Q: The site on this Aurunvirus thioredoxin domain-containing protein mixes exposed hydrophobic side chains with many acidic ones. How does a binder cover the first kind while giving the second polar partners?

The target sequence: MTNSTQFKYRVVFFKQPTCVACETMKPIWVEVANKICEEYPHYNVGFGEWDVTSDDWEFCDKIECDGTPNFAVFDEEGILLGINTEGMLAAGQLKDFIITSIEK

The starting 77-residue minibinder: QRKISFREMKYYIKGLYQFFGPGAVLTKEERELKKKLMELAKEIIKAAKEGNDEEFQKKANEFIETNRELFKLAKQN

A model of the two together, with the target as the first chain:
Amino acid sequence: MTNSTQFKYRVVFFKQPTCVACETMKPIWVEVANKICEEYPHYNVGFGEWDVTSDDWEFCDKIECDGTPNFAVFDEEGILLGINTEGMLAAGQLKDFIITSIEK
Amino acid sequence: QRKISFREMKYYIKGLYQFFGPGAVLTKEERELKKKLMELAKEIIKAAKEGNDEEFQKKANEFIETNRELFKLAKQN
């Protein structure tokens, strides 16, 4: 039997404490998550945040950051569907990126 | 055939820690797959640094398939 919640897709918001744009992005991220859950419940999208300066991982210093804020979309098998490294996005832009990545 | 970029692999490796990081409760089999993925990550980074494209592609594909296996197992548990 499966574990509790199984997301069909997962979106990760890569952020860091020193990133002013990431702070501005937080309310936009929440707005988009709510809209996607409301408009696309069938996709069962999970939303996660990752602090790129986390030092509980052996390789953090060896994998250079592409910048923040950045976003990635994965499917339920962990396959990467999309990467957006354009920096801060408006709500419509982030939503469109996520849905386009899923519907490719 | 489509080549996997190091940029893409960086996000796969970051995903490993996002989805199966230290706080994740894993079975023995899941921990073994995570350990293999961590070793593959080391090899992928080394191959990229050395410019060894053949080794990079081999280990990157192995990472992606092992990662799929871990996701499937976690989904069942």

A: Helix 1 lays aromatic rings across the hydrophobic surface, while its R7 and K10 pair with target D66. Helix 2 covers target F59, and helix 3 offers positive charges to target E76 and E77. All structures and binding effects here are computed predictions, not measurements.

Q: With that design as the template, would F6A with G15F hurt the binder's grip?

A: Yes, predicted binding weakens, so the template stays. F15 reaches target V12 and F74, where glycine only grazes F74, but binder Y11 loses packing against target D66 and L80. Position 6 has no steady target contact either way. Neither substitution can be blamed alone.

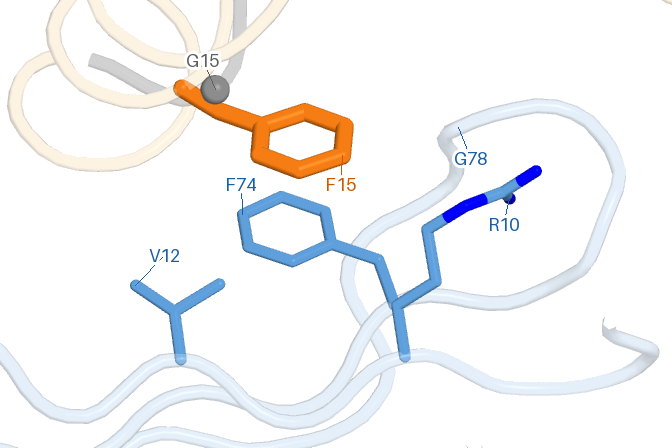
G15F, with the old residue gray, the new one orange, and target R10, V12, F74 and G78 blue. These views use one predicted model apiece and draw its polar contacts as dashes; the text goes by what most predictions agree on, which may be fewer bonds.

Q: Does E8L with N77E improve binding?

A: No, the prediction is far worse. In the template, E8 rests against target L80 and N77 brushes target M1. The variant cannot be placed reliably, so its contacts offer no explanation.

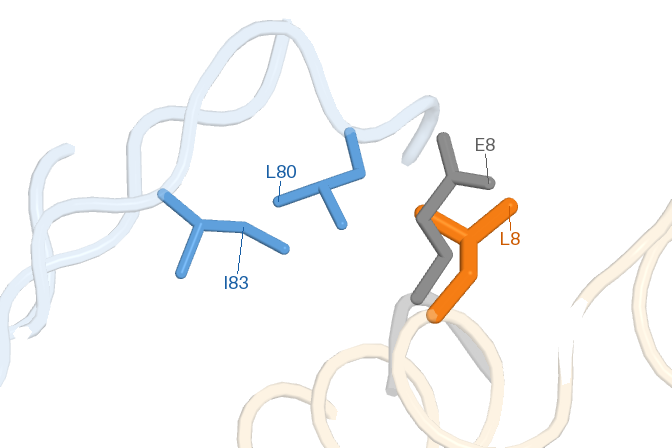
E8L beside target L80 and I83.

Q: What happens if I introduce K14L and E54K?

A: Predicted binding stays about level, and neither is kept. Leucine meets target F14 as lysine does, suggesting that lysine's hydrocarbon stem supplies that contact. Position 54 has no steady target partner before or after.

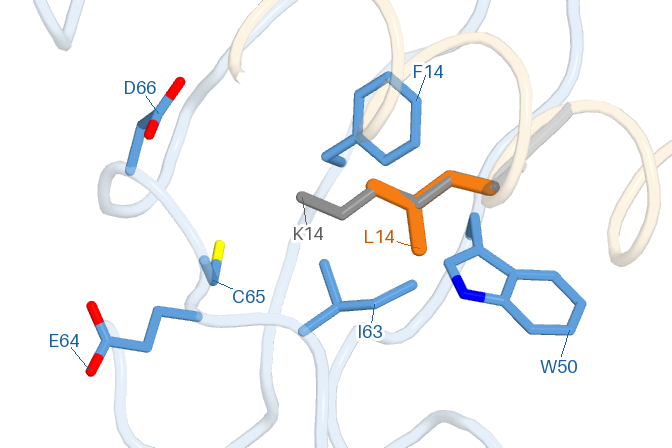
K14L with target F14, W50, I63 and D66.

Q: Is G15F with Y17L a help, a hindrance, or neither?

A: A predicted help, and this variant becomes the template. F15 spreads over target R10, V12 and F74, plausibly filling space that glycine leaves empty. L17 keeps tyrosine's contacts with target W50, W57 and F59. Since G15F fares worse alongside F6A, the accompanying substitution evidently matters.

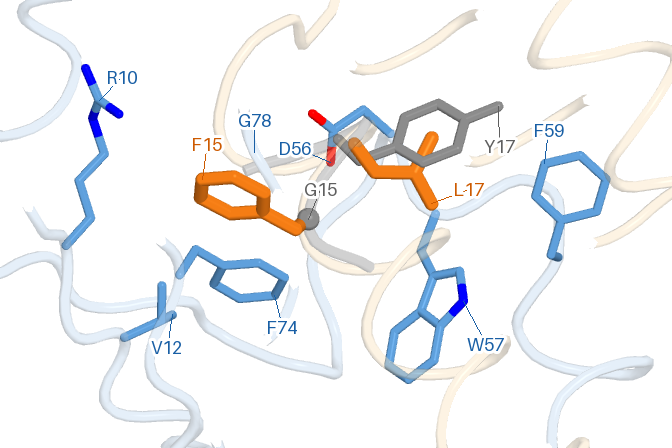
Y17L and G15F with target R10, V12, W57, F59 and F74.

Q: Is Q18N with K42I expected to increase affinity?

A: No, a large decrease is expected. The shorter N18 still touches target W50 but loses glutamine's hydrogen bonds to target N3. I42 stays against target F59 but cannot replace lysine's salt bridge to target E58. Either polar loss could contribute.

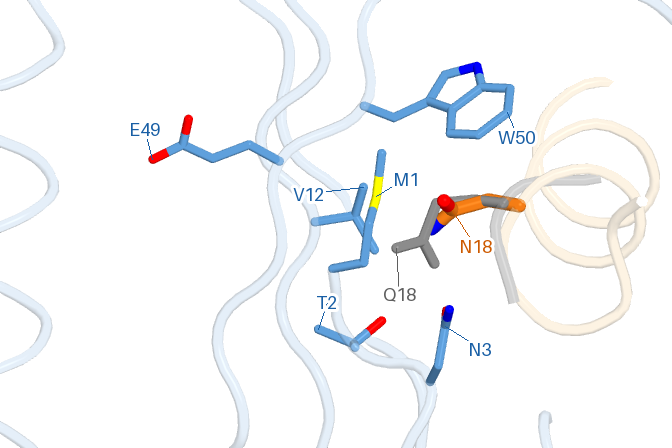
Q18N near target N3, V12 and W50.

Q: Say whether E8I with Q18I raises binding.

A: It doesn't; it lowers predicted binding. I8 keeps the contact with target L80. I18 retains target W50 and adds target V12, but gives up the hydrogen bonds to target N3. Binder K10 also loses its salt bridge to target D66, so the added packing may not repay the polar losses.

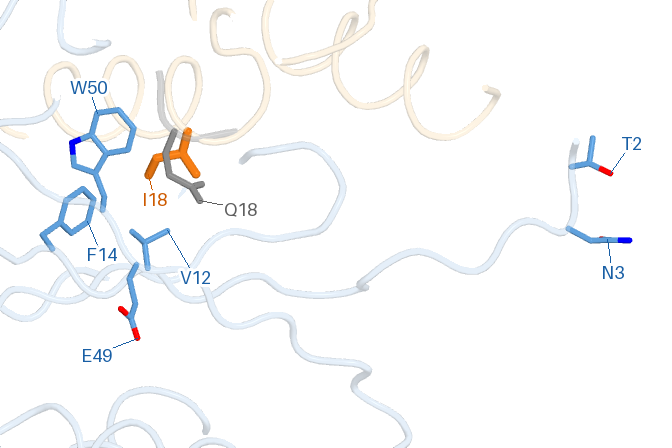
Q18I near target N3, V12, F14 and W50.

Q: Would F19M with A41L hurt the binder's grip?

A: Yes, modelled binding weakens greatly. F19 lies against target N3, S4, T5 and R10, whereas M19 only skims S4 and R10. L41 loses alanine's contact with target F59, as do binder M38 and K42, hinting that helix 2 sits less well.

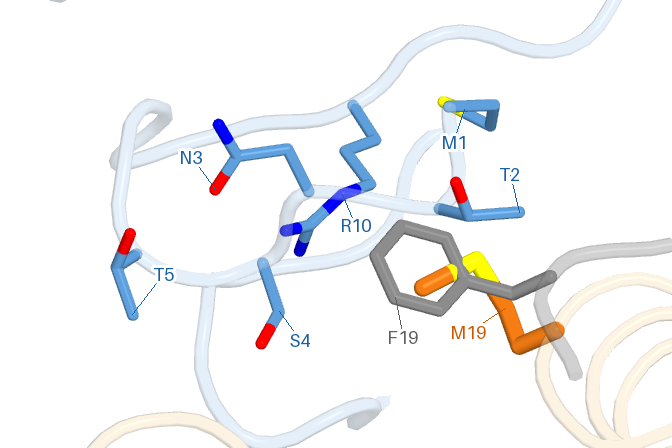
F19M with target N3, S4, T5 and R10.

Q: Does Y12L with F19N improve binding?

A: No, it is predicted to be far worse, with no dependable bound arrangement. The template's Y12 covers target I79 and L80 and hydrogen-bonds to the latter's backbone. Leucine's side chain cannot make that bond, and asparagine offers less packing surface than F19, though the cause remains uncertain.

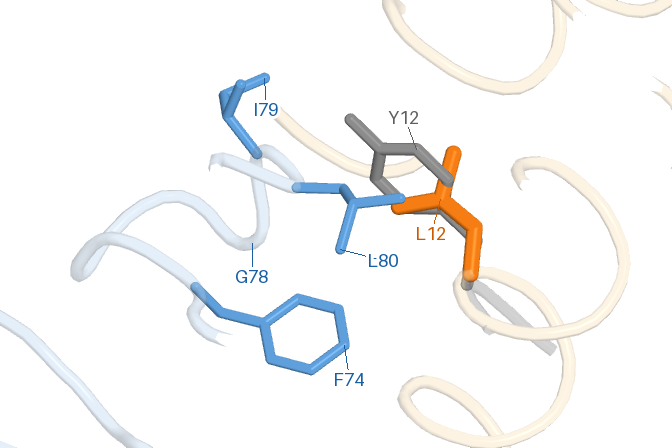
Y12L beside target F74, G78, I79 and L80.

Q: Suppose I introduce K14A and F71Y. What happens?

A: Computed binding falls sharply. A14 still touches target F14, and Y71 keeps phenylalanine's contacts with target E77 and G78. Binder F19 loses target N3 and binder R68 loses target I79, but these shifts hardly explain so large a drop.

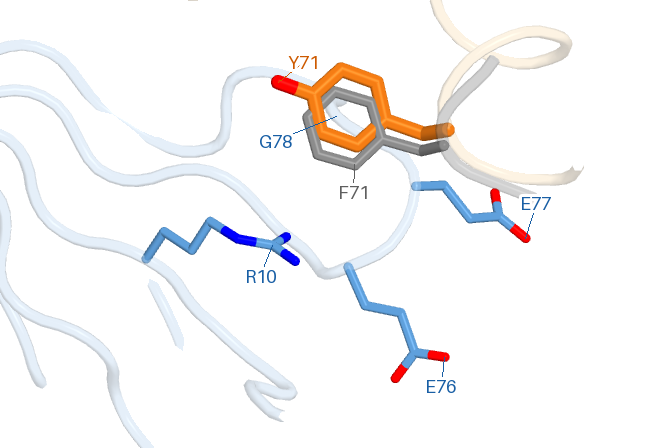
F71Y with target R10, E76, E77 and G78.

Q: What is your verdict on F15Y with A41I?

A: Neither help nor hindrance, as predicted, so the template stands. Y15 covers the same target R10, V12 and F74, and I41 keeps target F59, so position 41 apparently tolerates some bulk. Binder K14 gains a salt bridge to target D55, while binder L17 loses target F59.

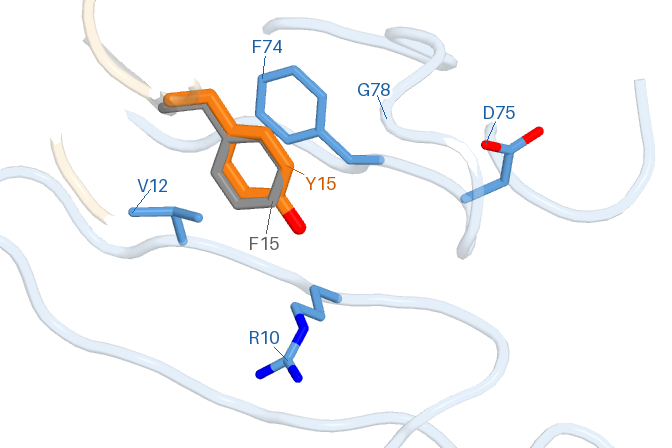
F15Y beside target R10, V12 and F74.

Q: Is K14Y with F71V expected to increase affinity?

A: No, a large decrease is expected. Y14 touches target W50 as well as F14, but the smaller V71 holds only target E77, losing G78. Binder R7 also loses its hydrogen bond to target T85, and binder F15 leaves target V12. The fit may shift more widely.

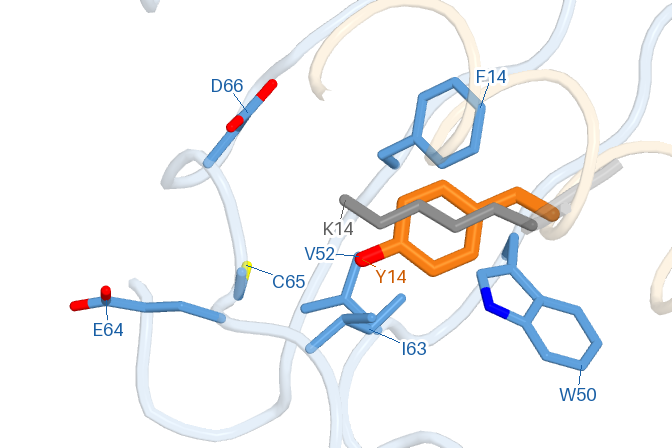
K14Y among target F14, W50, I63 and D66.

Q: Say whether F71Y with K75R raises binding.

A: It doesn't; predicted binding drops steeply. In the template, F71 lies on target E77 and G78, and K75 pairs with target E76. The variant has no trustworthy placement to compare. Both variants containing F71Y fare badly, which casts suspicion on the added hydroxyl without isolating it.

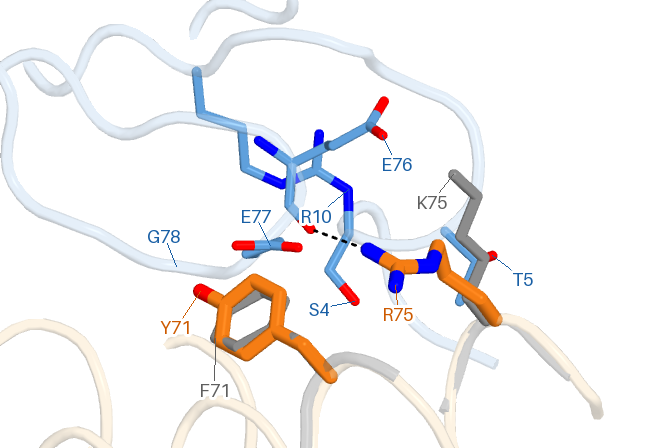
F71Y and K75R with target R10, E76, E77 and G78.

Q: Would Q18M with F19M hurt the binder's grip?

A: No, it is predicted to improve it, and this becomes the template. M18 trades the hydrogen bonds to target N3 for contacts with target M1 and V12, keeping W50. M19 holds target N3 and R10, though not S4 or T5. Flexible methionine may suit position 18 better than branched isoleucine, but the credit belongs to the pair. The earlier loss with F19M may therefore reflect A41L, or the absence of M18.

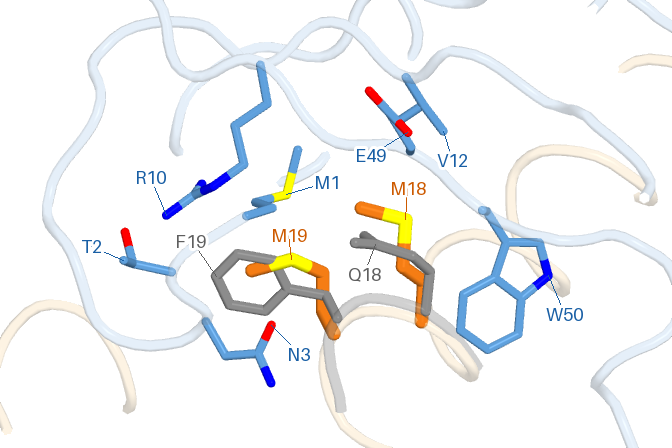
F19M and Q18M with target M1, N3, R10, V12 and W50.

Q: Does M19S with M38I improve binding?

A: No, the prediction is roughly neutral, and neither is adopted. S19 lets go of target N3 and R10, while I38 preserves methionine's contact with target F59. Position 19's packing may be dispensable here, or offset by binder K14's new hydrogen bond to the backbone of target I63.

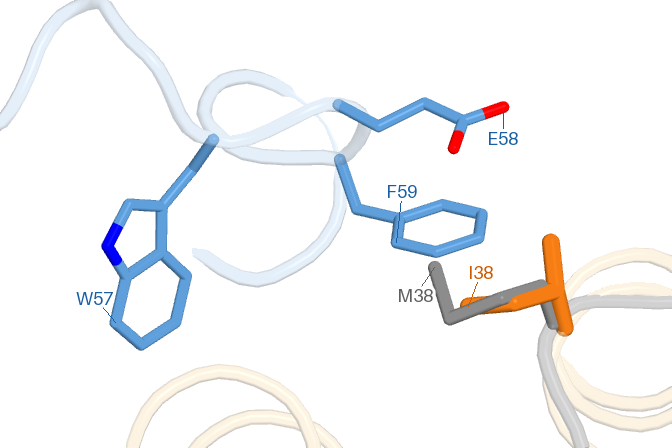
M38I beside target W57, E58 and F59.

Q: What happens if I introduce F15Y and K75T?

A: Modelled binding stays about the same, and the template is unchanged. Y15 keeps the ring's packing and adds a hydrogen bond to target R10, while T75 forfeits the salt bridge to target E76. The effects may cancel, or both may be small.

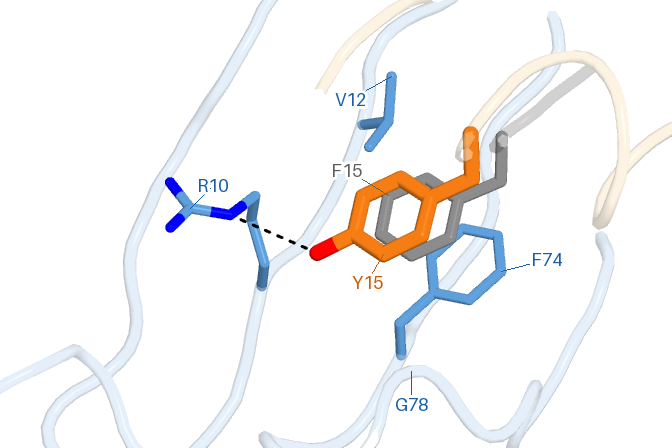
F15Y with target R10, V12, F74 and G78.

Q: Is M19F with R68K a help, a hindrance, or neither?

A: A predicted hindrance. F19 keeps target R10 and swaps N3 for S4, while binder M18 loses target M1. K68 still touches target E77 but lacks arginine's salt bridge to it and its packing against target I79. Keeping the charge apparently does not preserve the geometry.

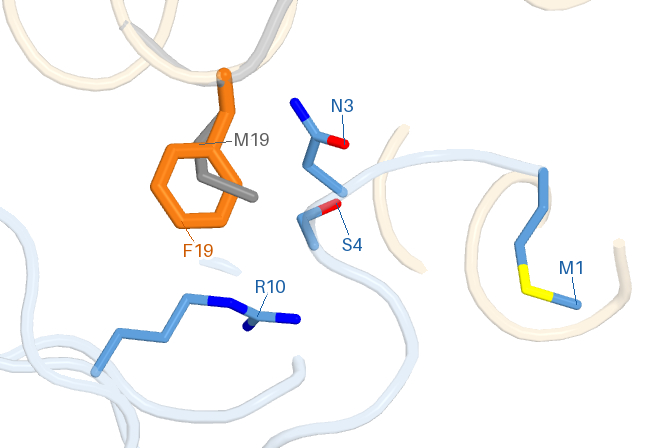
M19F near target M1, N3, S4 and R10.

Q: Which design comes out best overall?

A: The one carrying G15F, Y17L, Q18M and F19M. It is predicted to bind far better than the start, with a confidently modelled interface.

Its sequence: QRKISFREMKYYIKFLLMMFGPGAVLTKEERELKKKLMELAKEIIKAAKEGNDEEFQKKANEFIETNRELFKLAKQN

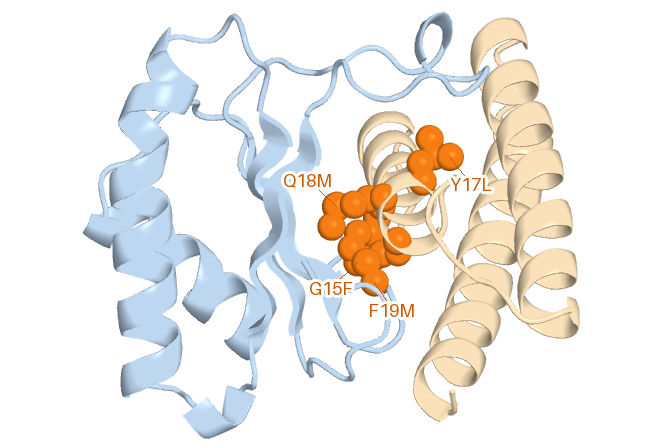
The final complex, with the target pale blue, the binder pale orange, and side chains that differ from the start as orange spheres.

Q: What does this target want from a binder?

A: The predictions favor a hydrophobic face on helix 1: Y11 and Y12 for packing and hydrogen bonds, phenylalanine or tyrosine at 15 over target V12 and F74, and methionine at 18 against target W50. Leucine serves at 17, though it makes no steady contact in the final model. Beside M18, position 19 accepts methionine or serine. On helix 2, nonpolar residues at 38, 41 and 45 cover target F59.

Around that core, the favored designs pair binder R7 and K10 with target D66, K14 with target D55, K42 with target E58, and R68 with target E77. The pairing of K75 with target E76 seems more negotiable. The predictions argue against replacing binder E8, Y12, K42, R68 or F71, against asparagine or isoleucine at 18, and against leucine at 41, although each warning rests on paired substitutions.